Target, a DUF2513 domain-containing protein from Lactobacillaceae: MELDYDFVRKTLIECAESEHLQGPTNKEIRNFADENHVSLNELAFTIDKMEEAGFITGKVTYSGEGPYVILIGNLTWDGNQYLNSIRNPFIWKETKQKLIDKGVTASFSVITALATAIAKQKLGL

Starting binder, a 65-residue minibinder: QSYSETLSDLLENGDFEGFIEFMRQQGKETGMDKEEDAEQNFSEKNLAGNFAWLKQVYDEAKAAQ

Here is the predicted structure of the unmutated complex.
Amino acid sequence: MELDYDFVRKTLIECAESEHLQGPTNKEIRNFADENHVSLNELAFTIDKMEEAGFITGKVTYSGEGPYVILIGNLTWDGNQYLNSIRNPFIWKETKQKLIDKGVTASFSVITALATAIAKQKLGL
Amino acid sequence: QSYSETLSDLLENGDFEGFIEFMRQQGKETGMDKEEDAEQNFSEKNLAGNFAWLKQVYDEAKAAQ
């Protein structure tokens, strides 16, 4: 299963904007995934990768039948910094286009590097 | 005034309200304000984090000159 970085971005924004002290509830995040046409397994995979990257405090708990509890928790400092680099919709759109044009494999570090370069260009730096 | 000069002036002056207006006007000009995720993308909360980060990028680049 490949990571959908567009869905990662939307999920991080949802986490950052949650009114709950511990981020979106299990019901809220499942509804969010449904609204974005993302399966339960893809949601669980995405949360696992964001936790592995150190962006969120939550996790997925599995049973023998698949994902059982999905908790995003809160953004970590690293998660907040990553999100801030790409939460501008124009920078994010250009970052995605740059990945396509260069034919490079996406990663959180590559995305941050491209987003920063694009930001500097927009600032005339 | 160019895009870069406008954005840089907003950051230098700490003009977050002007930044919101500038980003939302750019959204109208590009049609991005009509996309499914526009409310999320152009919200004050979403733009605040980006403003702070852009100011950090700008200030660090200026300090290195």

The site on the target is mostly helical and spans three stretches: R9 to E19, N84 to K93, and T116 to L125. All structures and binding outcomes here come from a model's predictions, and none has been measured in an experiment. Each mutant is compared with its parent sequence, the best design up to that point.

## Mutant 1

What does F42→Q do in the binder's third helix?

Prediction: The mutant underperforms in silico. Binder F42 rests against target P89 and F90, whereas glutamine finds no lasting contact. A polar amide is probably a poor substitute for a phenyl group beside these two nonpolar rings.

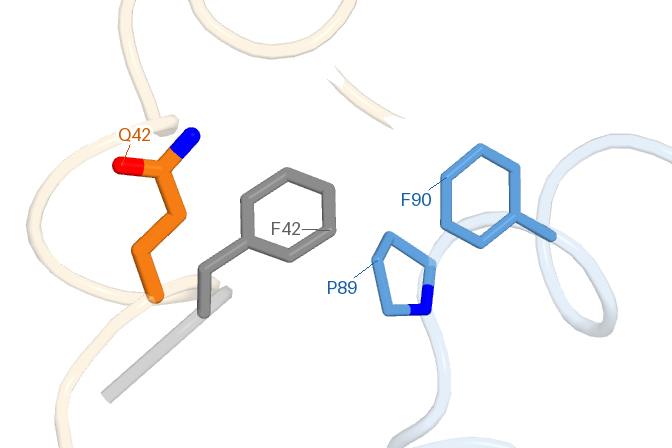
F42→Q, with the old side chain in gray, the new one in orange, and target P89 and F90 in blue. Only one of the repeated predictions is pictured each time, with dashes for its possible hydrogen bonds; the text follows the consensus of the predictions, so the two can differ.

## Mutant 2

How does Y3→E, in the binder's first helix, fare?

Prediction: It is expected to be harmless, though no improvement, so the parent sequence stays. Binder Y3 lies against target K122, and glutamate, despite its complementary charge, forms no steady contact. The tyrosine's packing seems to contribute little.

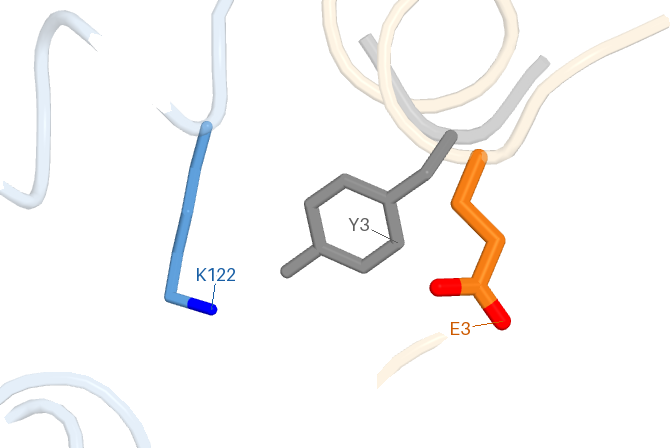
Y3→E beside target K122.

## Mutant 3

What follows from M32→I + S43→K + N50→D + L54→Y?

Prediction: Modelled binding weakens greatly. In the binder's fourth helix, N50 hydrogen-bonds to target N88 and the backbone of N84, while aspartate only grazes R87 and N88. Nearby, binder position 54 trades target A119 for I91. In the binder's loops, I32 keeps target F90 and K93 but loses P89, and K43, like the serine, only brushes target E17. Aspartate cannot donate hydrogen bonds as asparagine does, which may matter, but no single mutation can be blamed.

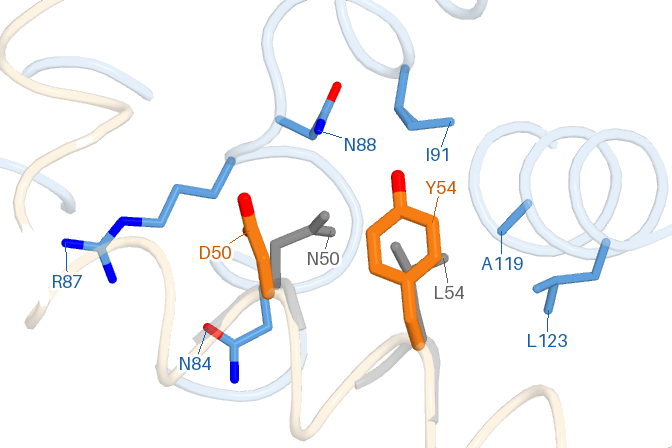
N50→D + L54→Y with target N84, R87, N88, I91 and A119.

## Mutant 4

Where does Y3→F + G27→N + N46→F + Y58→T lead?

Prediction: The set is computed to be very harmful, and the model cannot place the binder reliably. In the parent sequence, N46 makes side-chain and backbone hydrogen bonds with target R87, while binder Y3 and Y58 meet target K122 and L123, and binder G27 skims target F90. A phenyl group cannot reproduce asparagine's hydrogen bonds, one possible cause among several.

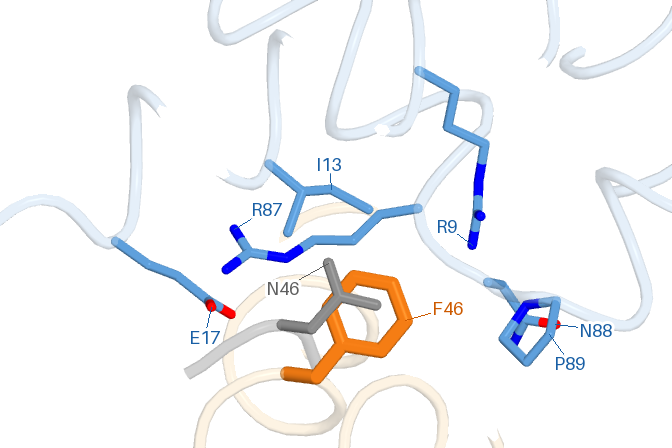
N46→F near target E17, R87, N88 and P89.

## Mutant 5

What is the effect of M23→K in the binder's second helix?

Prediction: Binding is expected to weaken. Methionine lies against target F90, but lysine makes only glancing contact with F90 and N88. Both side chains are long and flexible, so the likely problem is a charged tip where nonpolar packing is preferred.

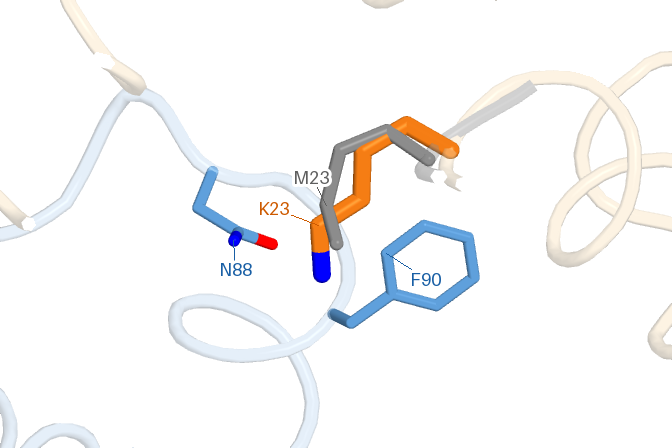
M23→K beside target N88 and F90.

## Mutant 6

How does the binder's first helix respond to L11→K?

Prediction: This mutation is modelled as harmful. Leucine touches target L123, and lysine has no stable partner. Binder S4 and S8 also lose their hydrogen bonds to the target backbone at K122 and L123. The helix appears to loosen, and new contacts with target K10 and F90 do not compensate.

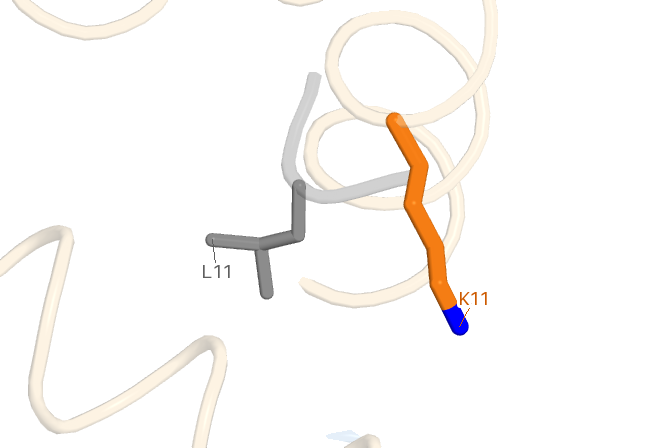
L11→K, with the old binder laid onto the new pose and no target residue near enough to draw.

## Mutant 7

What comes of G27→S + N41→W + F42→H + W53→N?

Prediction: The mutant underperforms badly in silico, with no trustworthy bound arrangement. In the parent sequence, W53 spreads across target N84, S85, T116 and A119, a surface that asparagine is probably too small to cover. The other mutations alter binder N41, which hydrogen-bonds to target R9, and binder F42 and G27, both near target F90. Their effects cannot be separated.

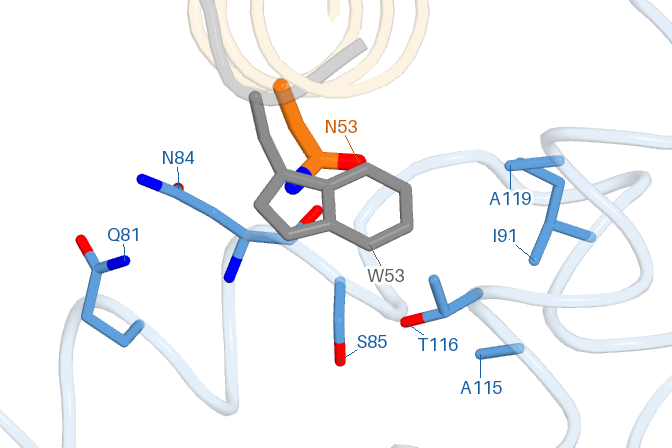
W53→N facing target N84, S85, T116 and A119.

## Mutant 8

What happens with L11→Y?

Prediction: Computed binding is much weaker. Tyrosine still meets target L123, although binder N46 and N50 each lose a hydrogen bond. The contacts do not explain so large a drop. Together with the lysine result, it suggests that binder position 11 prefers a compact, purely nonpolar side chain.

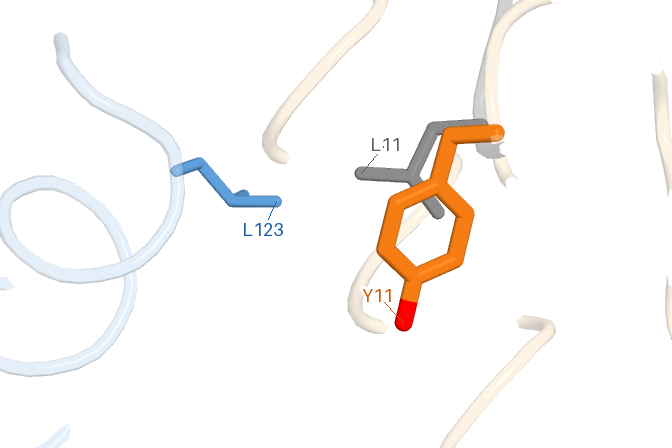
L11→Y beside target L123.

## Mutant 9

How does N41→F + F42→Y + K45→A + N50→D compare with the parent sequence?

Prediction: It is expected to be very harmful, and no dependable complex emerges. The mutations remove the binder amides that bond to target R9 and N88, shorten the lysine beside target E17, and add a hydroxyl to the ring facing target P89 and F90. Losing several polar partners at once is a plausible cause. N50→D has now appeared in two poor mutants, but never alone.

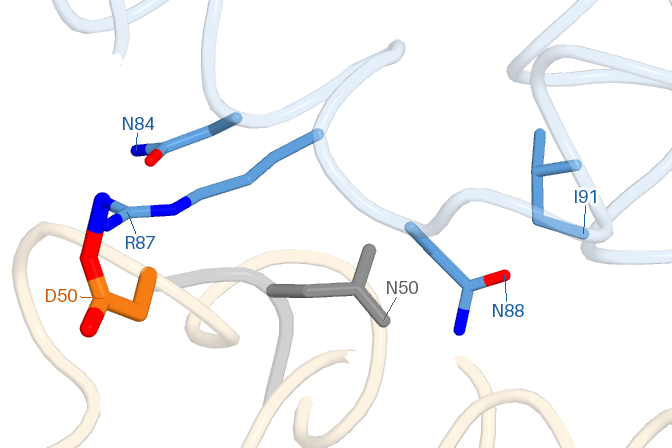
N50→D among target N84, R87, N88 and I91.

## Mutant 10

What does S4→A change in the binder's first helix?

Prediction: In silico, the mutant is level with the parent sequence, which is retained. Alanine gives up serine's hydrogen bond to the backbone of target K122 but still touches L123. That bond seems dispensable, perhaps because water can replace it.

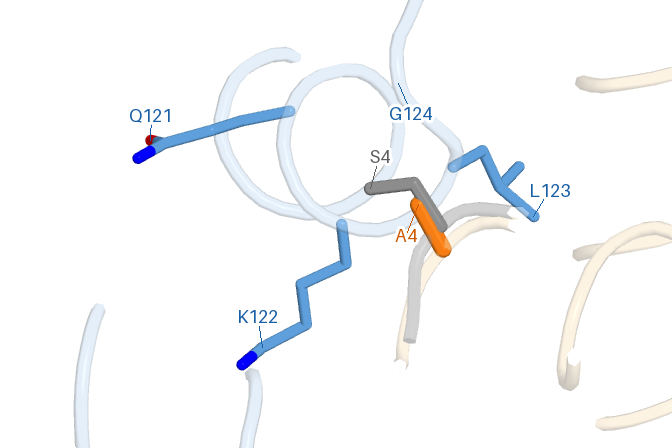
S4→A near target K122, L123 and G124.

## Mutant 11

What results from S4→T + L7→V + M32→R + N46→D?

Prediction: Modelled binding weakens sharply, and the binder's position becomes uncertain. In the parent sequence, S4 and L7 contact target K122 and L123, while binder M32 lies across target P89, F90 and K93. Arginine at 32 might repel K93, and aspartate at 46 might disturb the hydrogen bonds to target R87 despite its attractive charge. Neither idea is tested separately.

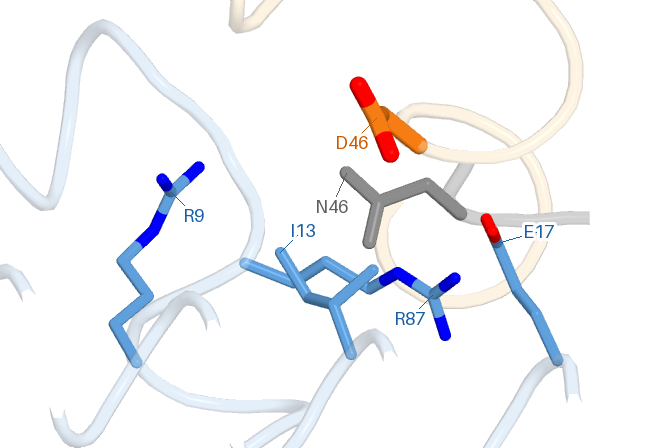
N46→D with target R9, I13, E17 and R87.

## Mutant 12

How does G27→F play out in the binder's second helix?

Prediction: It underperforms in silico. Glycine hardly reaches target F90, whereas phenylalanine sits against both P89 and F90. However, binder M23 loses its own contact with F90, and binder N46 and N50 each lose a hydrogen bond. The new ring may displace existing packing instead of adding to it.

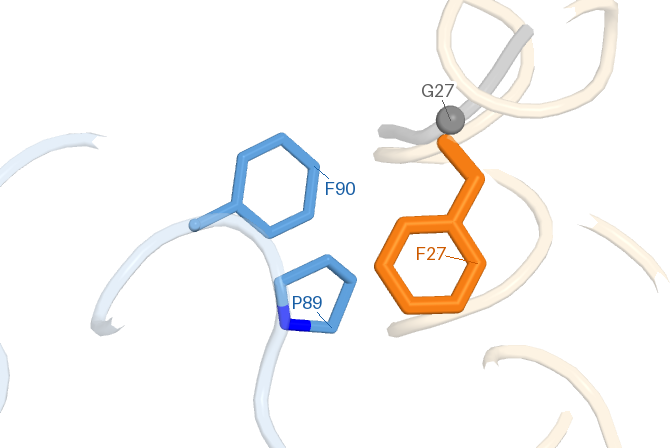
G27→F beside target P89 and F90.

## Mutant 13

What about L54→F in the binder's fourth helix?

Prediction: The mutation is computed to be harmless but brings no gain, so it is not kept. Leucine touches only target A119, while phenylalanine also reaches N88, I91 and L123. Meanwhile, binder S8 and L11 lose their hold on target L123, so gains and losses may cancel.

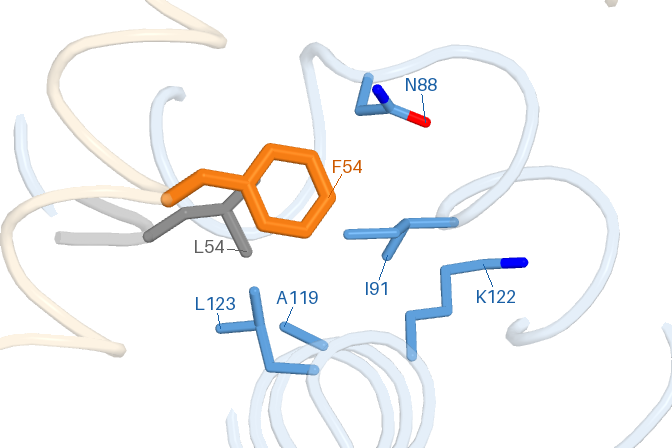
L54→F among target N88, I91, A119 and L123.

## Mutant 14

How does L7→R fare in the binder's first helix?

Prediction: Weaker binding is expected. Leucine nestles against target K122 and L123, but arginine holds on to neither. It probably sacrifices nonpolar packing while bringing a positive charge near the target's lysine.

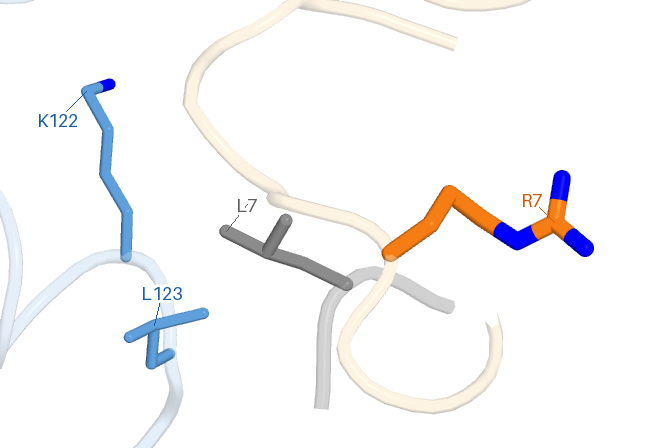
L7→R near target K122 and L123.

## Mutant 15

What does T30→E do in the binder's second helix?

Prediction: The mutant outperforms in silico and becomes the parent sequence. Threonine only skims target F90, whereas the longer glutamate settles against it, presumably through its methylene groups. Attraction to nearby target K93 could also help, although no salt bridge is seen.

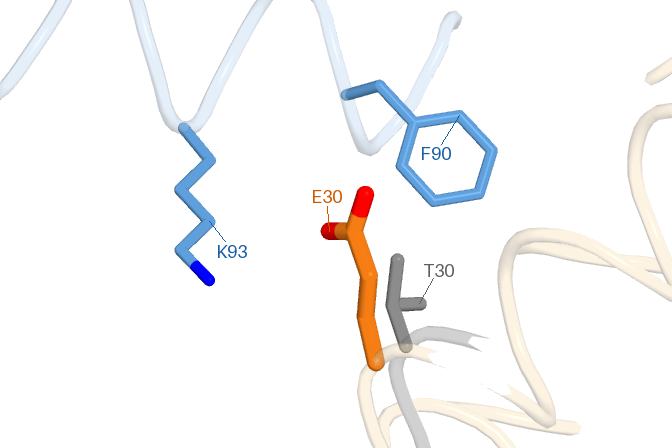
T30→E beside target F90 and K93.

## Mutant 16

With E30 in place, what is the effect of S4→A + E21→R + Q40→L + G49→A?

Prediction: The combination is modelled as helpful, and all four mutations are kept. In the binder's third helix, L40 gives up glutamine's hydrogen bond to the backbone of target K10 but lies against both K10 and I13. Binder D37 gains a salt bridge to target K10, while binder S43 loses a hydrogen bond to target E17.

In the binder's fourth helix, A49 rests on target R87, which glycine scarcely reaches, and alanine may also steady the helix. Binder A4 still touches target L123, and position 21 has no steady contact before or after. S4→A is neutral alone in the starting binder, so the gain probably comes from the others, in unknown shares.

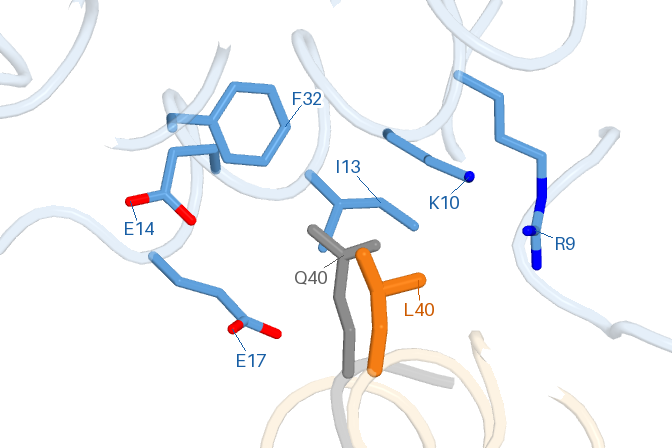
Q40→L near target R9, K10, I13 and E17.

## What the target wants

The best design carries S4→A + E21→R + T30→E + Q40→L + G49→A. It far outperforms the starting binder in silico, and its interface is predicted with confidence.

Final sequence: QSYAETLSDLLENGDFEGFIRFMRQQGKEEGMDKEEDAELNFSEKNLAANFAWLKQVYDEAKAAQ

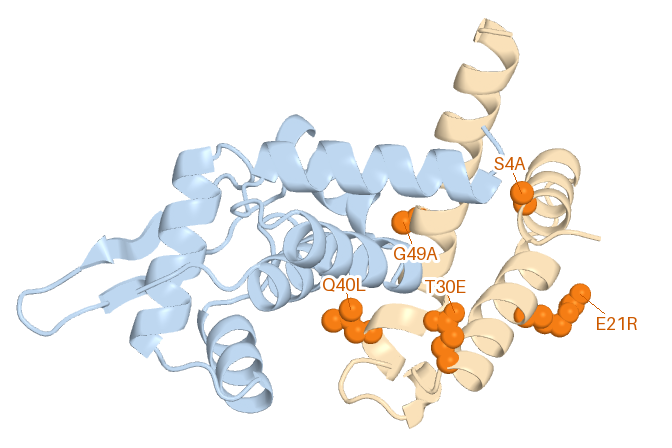
The whole final complex, with the target in pale blue, the binder in pale orange, and side chains that differ from the start as orange spheres.

The predictions favor a binder that covers two nonpolar patches. Around target P89 and F90, they favor binder F42 and M23, with M32 alongside and glutamate at 30, the only mutation that helps on its own. At target L123, they favor leucines at binder positions 7 and 11.

Between the patches, the best design keeps binder N41 and N46 hydrogen-bonded to target R9 and R87, binder N50 against target N88, and the broad ring of binder W53 over target N84, S85 and A119. It also adds nonpolar contacts through L40 and A49. These positions change only in groups, so their individual importance is less certain.

Binder positions 3, 4 and 54 tolerate glutamate, alanine and phenylalanine, respectively. The predictions argue against positive charges at 7, 11 and 23, glutamine at 42, and bulky rings at 11 and 27, even when those rings touch the target.